Client: The target is a DUF2695 domain-containing protein from Mycobacterium. What is the site like?

Consultant: It is mostly helical, with adjoining loops, and mixes many acidic side chains with hydrophobic ones. Every structure and binding effect we discuss is computed, not measured.

Client: Here is the target: MATSSDKERRKQLRDAYKQAEREAGPKLTRIDYEQLEDLLDYLEEQFDEEPCDHSARHAQRWAESRHIAWAGLAPELQEFGGYCDCEIVMNVVPEEVFG

And the starting nanobody: QWQLVESGGGLVQAGGSLRLSCTASGFPFSDYLMAWYRQTAGNEREWVAFITSRGTTFYAKSVKGRFTISRDNAKNTVYLQMNSLKPEDTAVYYCATRGRLPGQPYRRLYWGQGTPVTVSS

Predicted structure:
Amino acid sequence: MATSSDKERRKQLRDAYKQAEREAGPKLTRIDYEQLEDLLDYLEEQFDEEPCDHSARHAQRWAESRHIAWAGLAPELQEFGGYCDCEIVMNVVPEEVFG
Amino acid sequence: QWQLVESGGGLVQAGGSLRLSCTASGFPFSDYLMAWYRQTAGNEREWVAFITSRGTTFYAKSVKGRFTISRDNAKNTVYLQMNSLKPEDTAVYYCATRGRLPGQPYRRLYWGQGTPVTVSS
């Protein structure tokens, strides 16, 4: 049986590995956690009215309405796999991005 | 207490079909986007399909035309009809919802325990 010390060591190794992956991977610097949640809520609302057309037009509209420079934000979302509005909703997961 | 319970997975030959089901409880199901993700061994989970609260559907490129997501709000159930299955579709399939569930402080991805699907040649 694994001891309490062994379980703690395995957890520490997993946590360190996940942190190293985040530090080596893409970063989202142009918006914070709360703003990303707002973006995702906005996108979900748009899908029923104007479906995703494989572009990020709704995300761009959101950014412009919040005075966030789309040119800076778009490449960061794309590094997380968010090339269109659908992919942003499904691939840009706040708890994985921030922490 | 929210819950998502997947069922319908199994072993099927290439070219075959399976229908996955996911029954939800503990939240107002009809108000939430529902999704299916899948994960192969050693890989990150990838999204497969999602359906909005109003019934609009979206698919990953790798499954479009072969898989169909649907929902039955009266039964609190979301389905994934998988046709023309390929060995590459072998994965554990997870039902998920995205949003702020009742009693939860954060908007998150919430998912069940998964149902394994194996597609043999």

Consultant: Numbering is sequential along each chain, not an antibody scheme. Residues belong to the binder unless we call them the target's. Each mutant is built on and compared with the current lead, initially this nanobody, and only an improvement is carried forward.

Client: Arg54 in CDR2 rests against target Asp48 and forms a salt bridge with target Glu49. Is binding lost with Arg54→Lys?

Consultant: No, it's predicted to be preserved. Lysine still touches target Asp48 but drops the bridge, which suggests that the bridge adds little here.

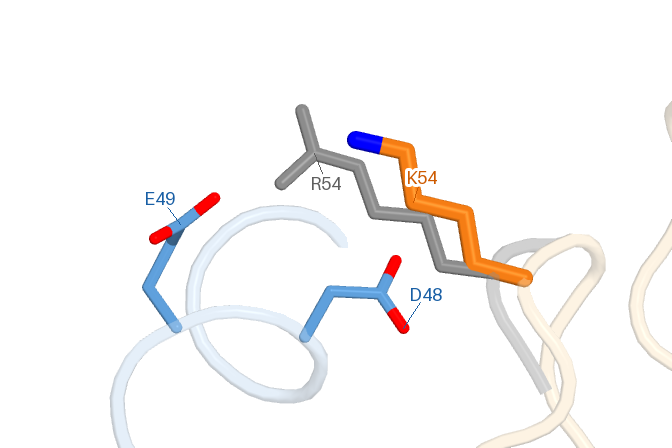
Arg54→Lys, with the old side chain gray, the new one orange, and target Asp48 and Glu49 blue. In every panel, a dashed line is a polar contact in that particular model; the text counts only contacts that most of the models share.

Client: Leu33 in CDR1 lies against target Glu44. Does binding survive Leu33→Arg intact?

Consultant: No, predicted binding weakens sharply. No reliable pose emerges, so contacts can't explain why, but a nearby acid apparently doesn't guarantee that arginine fits.

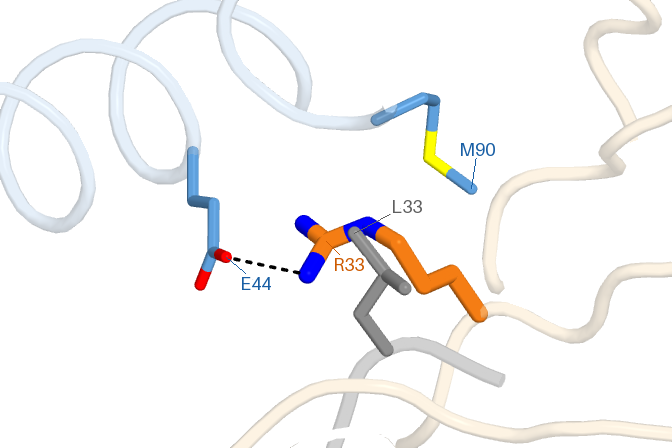
Leu33→Arg beside target Glu44 and Met90.

Client: Arg54 meets target Asp48 and Glu49, while Arg108 in CDR3 grazes target Glu95. Is Arg54→Trp + Arg108→Lys going to bind worse?

Consultant: Yes, worse in the prediction, and its placement is uncertain. Bulky, uncharged tryptophan may suit that acidic pair poorly, though either substitution could be responsible.

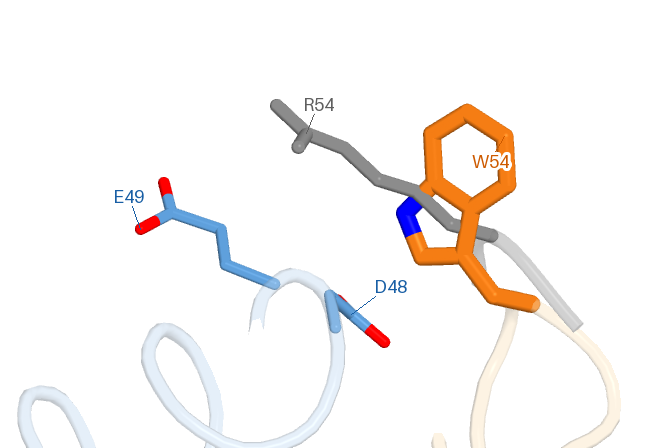
Arg54→Trp beside target Asp48 and Glu49.

Client: Phe50 in CDR2 contacts target Phe47, Cys86 and Met90, and Arg98 in CDR3 hydrogen-bonds to the backbone of target Val89. Is Phe50→Leu + Arg98→Gly likely to hurt?

Consultant: Yes, it is expected to hurt. There is no dependable pose, but both side chains shrink, plausibly sacrificing hydrophobic packing and a hydrogen bond.

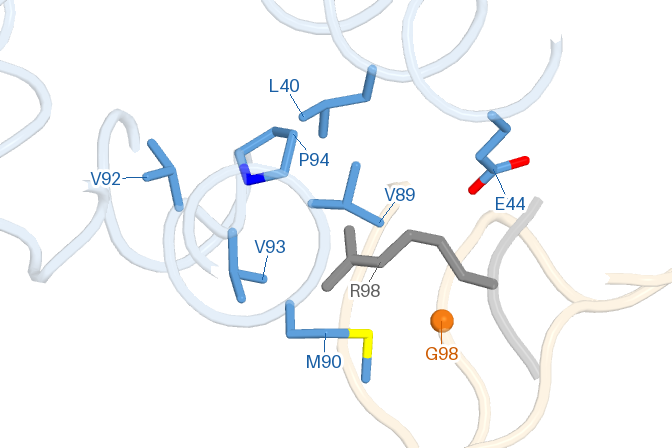
Arg98→Gly with target Leu40, Glu44, Val89 and Met90.

Client: In CDR3, Arg100 pairs with target Glu37, and Tyr106 brushes target Tyr33 and Glu37. Should Arg100→Lys + Tyr106→Phe count as a gain of binding?

Consultant: No, the computed effect is neutral. Lys100 holds no steady contact, while Phe106 settles against target Tyr33. The changes may offset each other, or both may be minor.

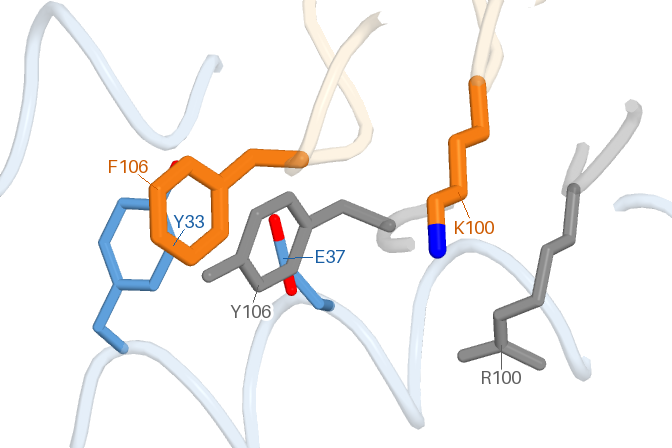
Arg100→Lys + Tyr106→Phe near target Tyr33 and Glu37.

Client: Back to Leu33, next to target Glu44. Is binding lost with Leu33→Tyr?

Consultant: No, a gain is predicted, and this becomes the current lead. Tyrosine touches the same glutamate, so the contacts offer no clear explanation; its ring may cover more surface.

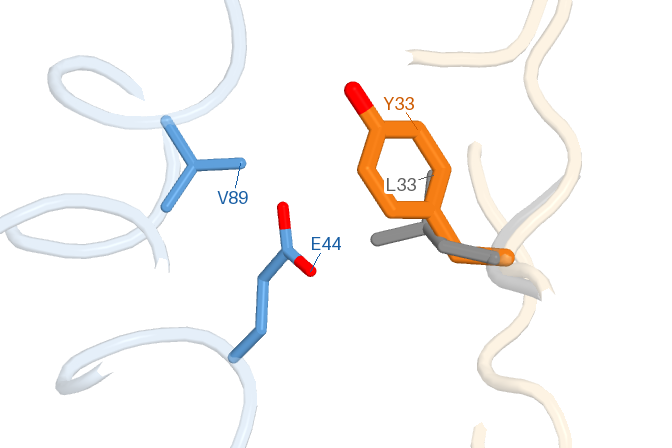
Leu33→Tyr beside target Glu44 and Val89.

Client: Tyr106 now leans on target Tyr33 and Glu34, and Arg108 still grazes target Glu95. Does binding survive Tyr106→Lys + Arg108→Asn intact?

Consultant: No, modelled binding weakens. Lys106 hardly reaches target Tyr33, and Asn108 stays at the fringe of target Glu95. Lost aromatic packing seems the likelier cause, though it isn't isolated.

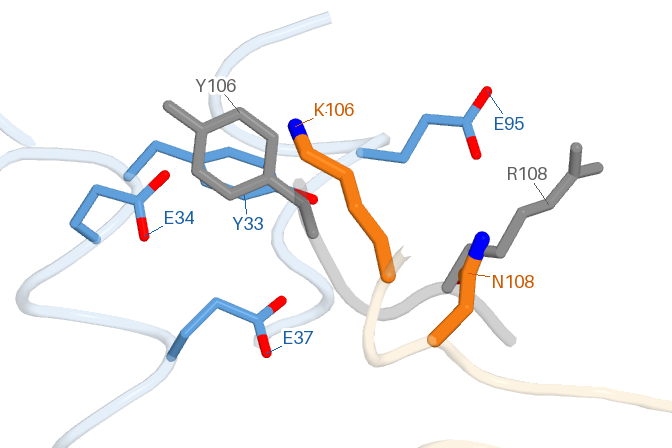
Tyr106→Lys + Arg108→Asn with target Tyr33, Glu34, Glu37 and Glu95.

Client: In CDR3, Arg107 bridges to target Asp41 and Glu44, and its backbone bonds to target Glu37. Leu109's backbone bonds to target Glu95. Will Arg107→Lys + Leu109→Lys bind worse?

Consultant: Yes, far worse by prediction, with no trustworthy pose. Lysine may fail to reproduce arginine's spread of hydrogen bonds, or a charge replacing Leu109 may unsettle the loop.

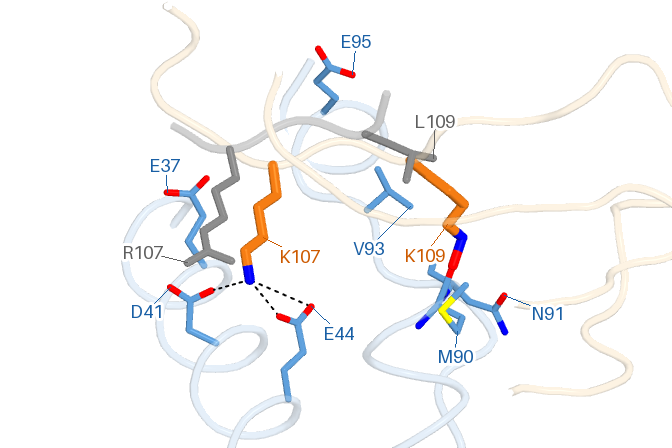
Arg107→Lys + Leu109→Lys with target Glu37, Asp41, Glu44, Val93 and Glu95.

Client: The binder's Tyr33 touches target Glu44, and Phe50 sits on target Phe47, Cys86 and Met90. Could you tell me whether Tyr33→Lys + Phe50→Tyr hurts?

Consultant: Yes, the prediction is that it does. Lys33 gains a salt bridge to target Glu44, but Tyr50 loses target Cys86, and Tyr106 leaves target Tyr33. A hydroxyl may be unwelcome in that hydrophobic patch, or position 33 may dislike positive charge, as arginine also suggests.

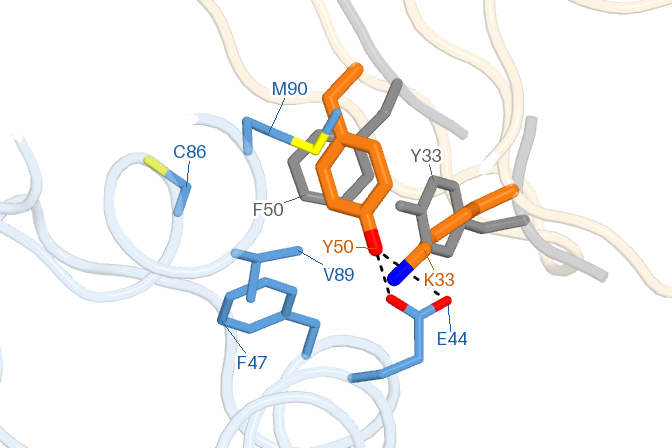
Tyr33→Lys + Phe50→Tyr with target Glu44, Phe47, Cys86 and Met90.

Client: Tyr106 lies against target Tyr33 and Glu34, and Leu109's backbone bonds to target Glu95. Is Tyr106→Pro + Leu109→Ile a gain-of-binding mutant?

Consultant: No, a large loss is predicted, and the binder can't be placed with confidence. Proline removes the aromatic ring and constrains the backbone, so it could distort CDR3; the branching of isoleucine might contribute.

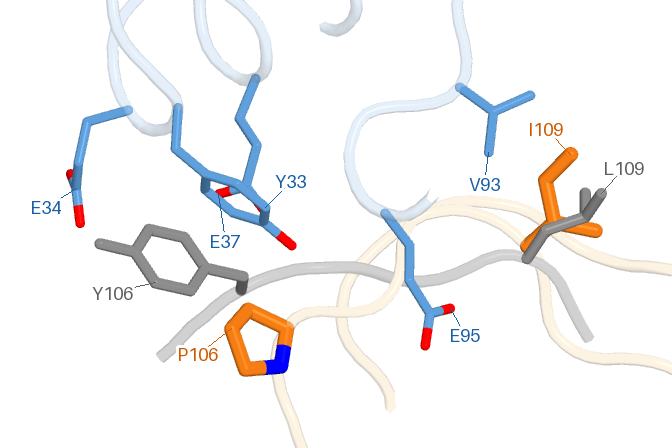
Tyr106→Pro + Leu109→Ile with target Tyr33, Glu34, Val93 and Glu95.

Client: Phe58 in CDR2 covers target Phe47, Pro51, Cys52 and Cys86, while Leu101 in CDR3 has no lasting contact. Is binding lost with Phe58→Asn + Leu101→Ser?

Consultant: No, predicted binding is gained, making this the current lead. Asn58 retains target Pro51 and Cys86 and hydrogen-bonds to the backbone of target Cys52. Thr52 and Thr56 now meet target Phe47, with Thr56 bonding to its backbone instead of to target Asp48. A small polar residue probably suits the exposed loop backbone, though Ser101 may help indirectly.

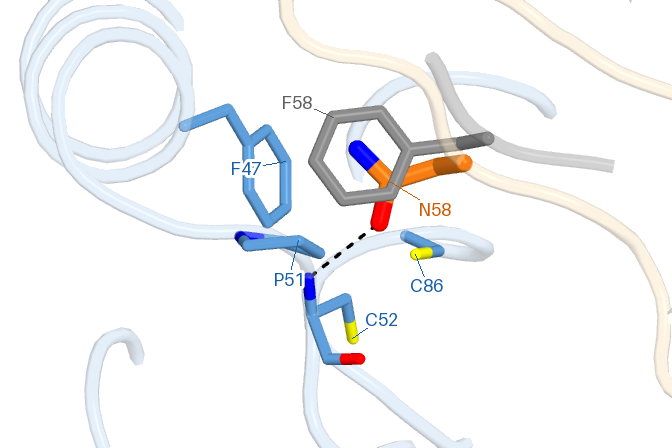
Phe58→Asn with target Phe47, Pro51, Cys52 and Cys86.

Client: The binder's Tyr33 touches target Glu44, and Arg54 touches target Asp48. Does binding survive Tyr33→Leu + Arg54→Lys intact?

Consultant: Yes, and it's predicted to improve, so both enter the current lead. Their partners are unchanged, leaving the gain unexplained. Since tyrosine beats leucine and Lys54 is neutral in the starting nanobody, these preferences seem to depend on the surrounding sequence.

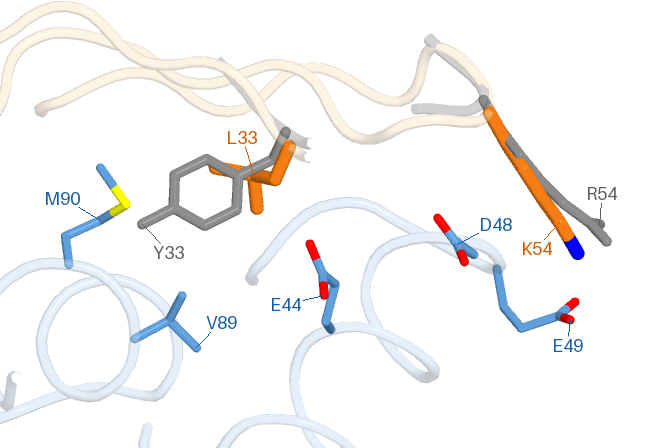
Tyr33→Leu + Arg54→Lys with target Glu44, Asp48 and Glu49.

Client: Phe50 contacts target Phe47, Cys86 and Met90, Asn58 bonds to target Cys52, and neighbouring Tyr59 skims target His54. Is Phe50→Val + Asn58→Leu + Tyr59→Leu going to bind worse?

Consultant: Yes, much worse in the prediction. Val50 retains only target Met90, Leu58 touches target Phe47 and Pro51 without the hydrogen bond, and Leu59 has no stable partner. Thr52 and Thr56 also lose target Phe47. CDR2 probably fits less snugly overall.

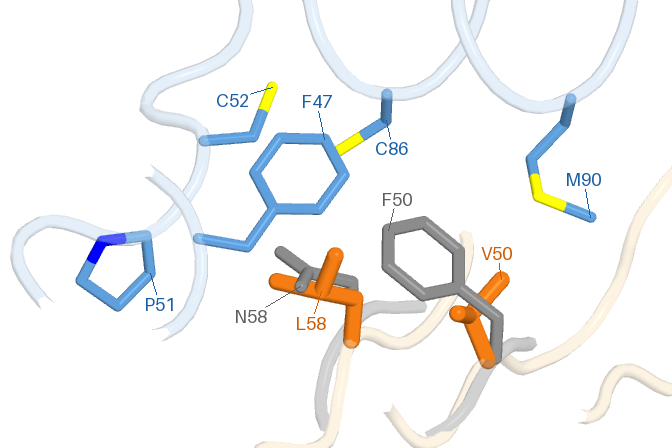
Phe50→Val + Asn58→Leu with target Phe47, Pro51, Cys52, Cys86 and Met90.

Client: Asn58 has that backbone bond, and Arg107 now bridges to target Glu37 and Asp41 and rests on target Pro94. Is Asn58→Phe + Arg107→Gly likely to hurt?

Consultant: Yes, weaker binding is expected. Phe58 restores its old packing but lacks the bond, and both threonines again leave target Phe47. Gly107 makes only backbone hydrogen bonds. Undoing the CDR2 arrangement and stripping a CDR3 side chain could each cost something.

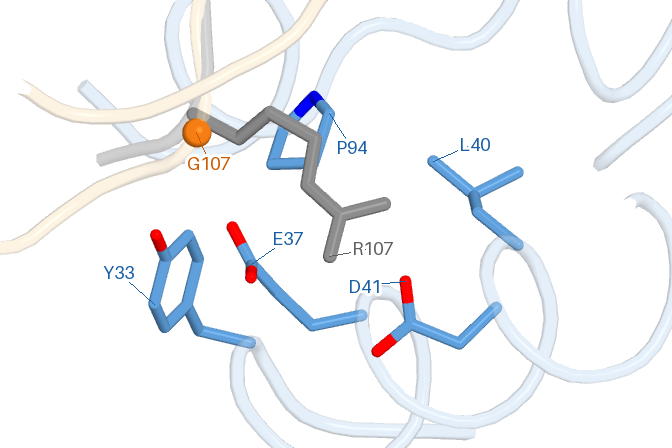
Arg107→Gly with target Tyr33, Glu37, Asp41 and Pro94.

Client: Leu33 touches target Glu44, and Arg98 bridges to that glutamate and bonds to target Val89. Tyr106 now nestles among target Tyr33, Glu95, Phe98 and Gly99. Should Leu33→Phe + Arg98→His + Tyr106→Met be considered a gain?

Consultant: No, computed binding falls steeply. Phe33 adds target Phe47, but His98 lies on target Val89 and Met90 with no salt bridge, and Met106 keeps only target Tyr33. Losing both the charge and the ring plausibly outweighs the new packing.

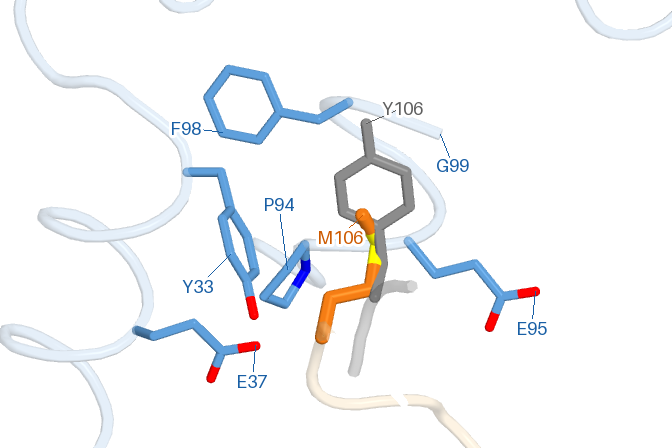
Tyr106→Met with target Tyr33, Glu95, Phe98 and Gly99.

Client: Ser53 in CDR2 has no steady partner, Tyr106 sits by target Tyr33 and Phe98, and Arg107 bridges to target Glu37 and Asp41. Is binding lost with Ser53→Lys + Tyr106→Phe + Arg107→Gln?

Consultant: No, it's predicted to strengthen, and this becomes the current lead. Lys53 reaches target Asp48, and Phe106 adds target Pro94. Gln107 gives up the salt bridges but keeps the packing and backbone bonds, while Arg98 picks up target Asp41 and Leu40 and releases target Val89. That handover may make Arg107's charge dispensable, though no single substitution can take the credit.

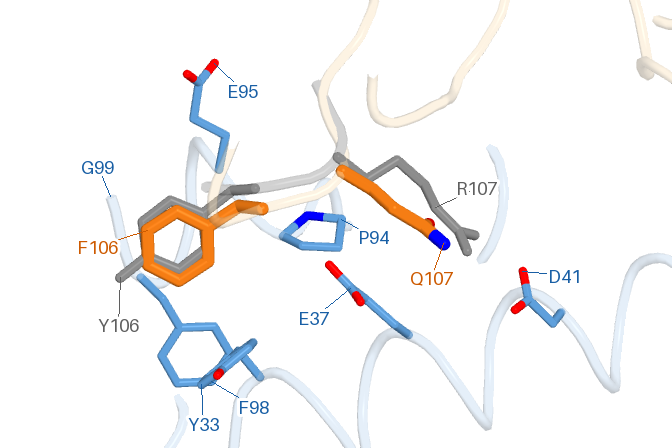
Tyr106→Phe + Arg107→Gln with target Tyr33, Glu37, Asp41, Pro94 and Phe98.

Client: With Lys53 on target Asp48 and Phe106 among target Tyr33, Pro94 and Phe98, does binding survive Lys53→Ser + Phe106→Arg intact?

Consultant: No, it weakens in the prediction. Ser53 scarcely reaches target Asp48, and Arg106 holds only target Tyr33. Arg108 takes over target Glu37 and Pro94 from Gln107. This fits a preference for an aromatic ring at 106, though losing Lys53 may matter too.

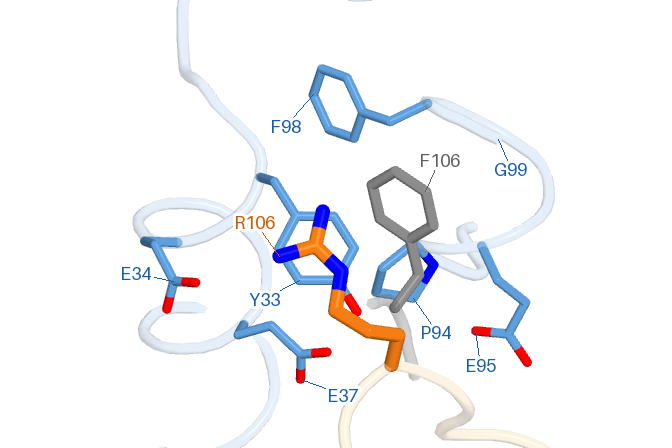
Phe106→Arg with target Tyr33, Pro94, Glu95 and Phe98.

Client: Arg100 pairs with target Glu37, while Gln107 contacts target Glu37, Pro94 and Glu95. Will Arg100→Lys + Gln107→Asn bind worse?

Consultant: No, about equally, as modelled. Lys100 loses the bridge and just brushes target Tyr33. Asn107 keeps similar packing, with one backbone bond moving from target Glu37 to target Tyr33. The bridge from position 100 again looks expendable.

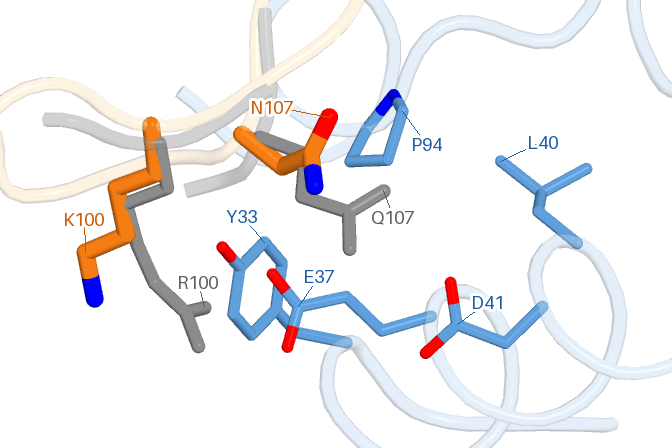
Arg100→Lys + Gln107→Asn with target Tyr33, Glu37 and Pro94.

Client: Lys54 touches target Asp48 and now bridges to target Glu49, Asn58 bonds to target Cys52, and Gln107 lies on target Glu37 and Pro94. Would Lys54→Arg + Asn58→Ile + Gln107→Asp hurt the interaction?

Consultant: Yes, it is predicted to hurt badly, and the pose shifts. Arg54 moves to target Glu37, Asp41 and Glu44, Ile58 touches only target Phe47, and Asp107 has no firm contact. Repulsion between aspartate and the acidic surface is a plausible cause, alongside the lost Asn58 bond.

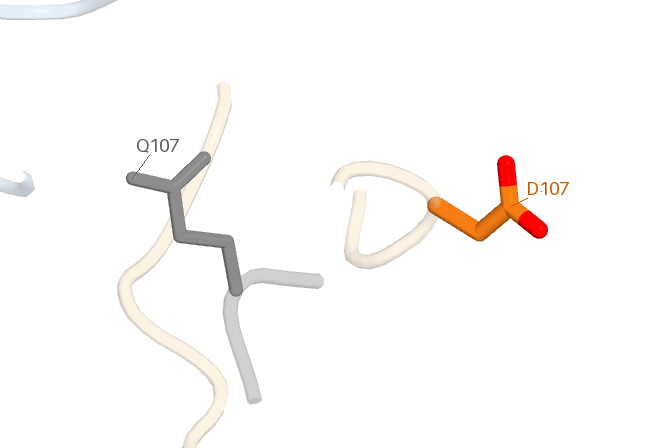
Gln107→Asp, with the old binder laid onto the new pose and no target residue close enough to draw.

Client: Which design is best overall?

Consultant: The current lead, which differs from the start by Ser53→Lys + Arg54→Lys + Phe58→Asn + Leu101→Ser + Tyr106→Phe + Arg107→Gln. It is predicted to bind far better than the starting nanobody, with a confidently modelled interface.

Its sequence is: QWQLVESGGGLVQAGGSLRLSCTASGFPFSDYLMAWYRQTAGNEREWVAFITKKGTTNYAKSVKGRFTISRDNAKNTVYLQMNSLKPEDTAVYYCATRGRSPGQPFQRLYWGQGTPVTVSS

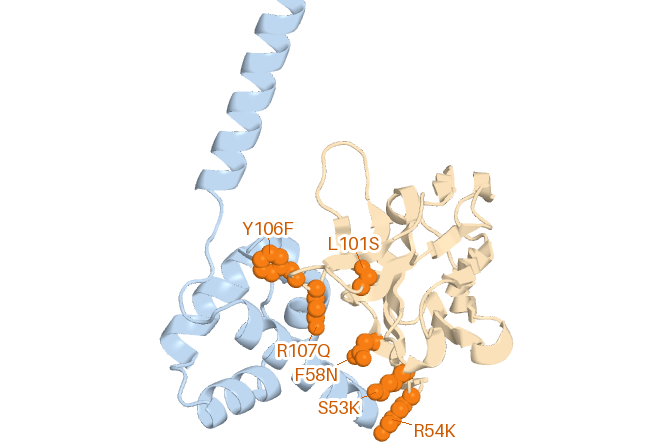
The final complex, with the target pale blue, the binder pale orange, and side chains that differ from the start as orange spheres.

Client: So what does this target want from a binder?

Consultant: The predictions favor an aromatic core, with Phe50 against target Phe47, Cys86 and Met90, supported by framework Tyr37 and Trp47, which no mutant tests. They favor another ring, phenylalanine or tyrosine, at 106 beside target Tyr33 and Phe98. At 58 they favor asparagine, which joins Thr56 in hydrogen-bonding to the target's backbone.

Positive charge appears useful in particular places: Arg98 by target Asp41 and Glu44, and lysines at 53 and 54 by target Asp48 and Glu49. Position 100 tolerates lysine, 107 can be a neutral amide that keeps its packing and backbone bonds, and 33 accepts leucine or tyrosine depending on context.

Since most substitutions come in groups, the warnings are inferences. The predictions argue against positive charge at 33, shrinking Phe50 or giving it a hydroxyl, hydrophobic replacements for Asn58, removing Arg98 or the ring at 106, an acid at 107, and disturbing Leu109. Even on this acidic target, a new salt bridge seems a poor trade for lost packing.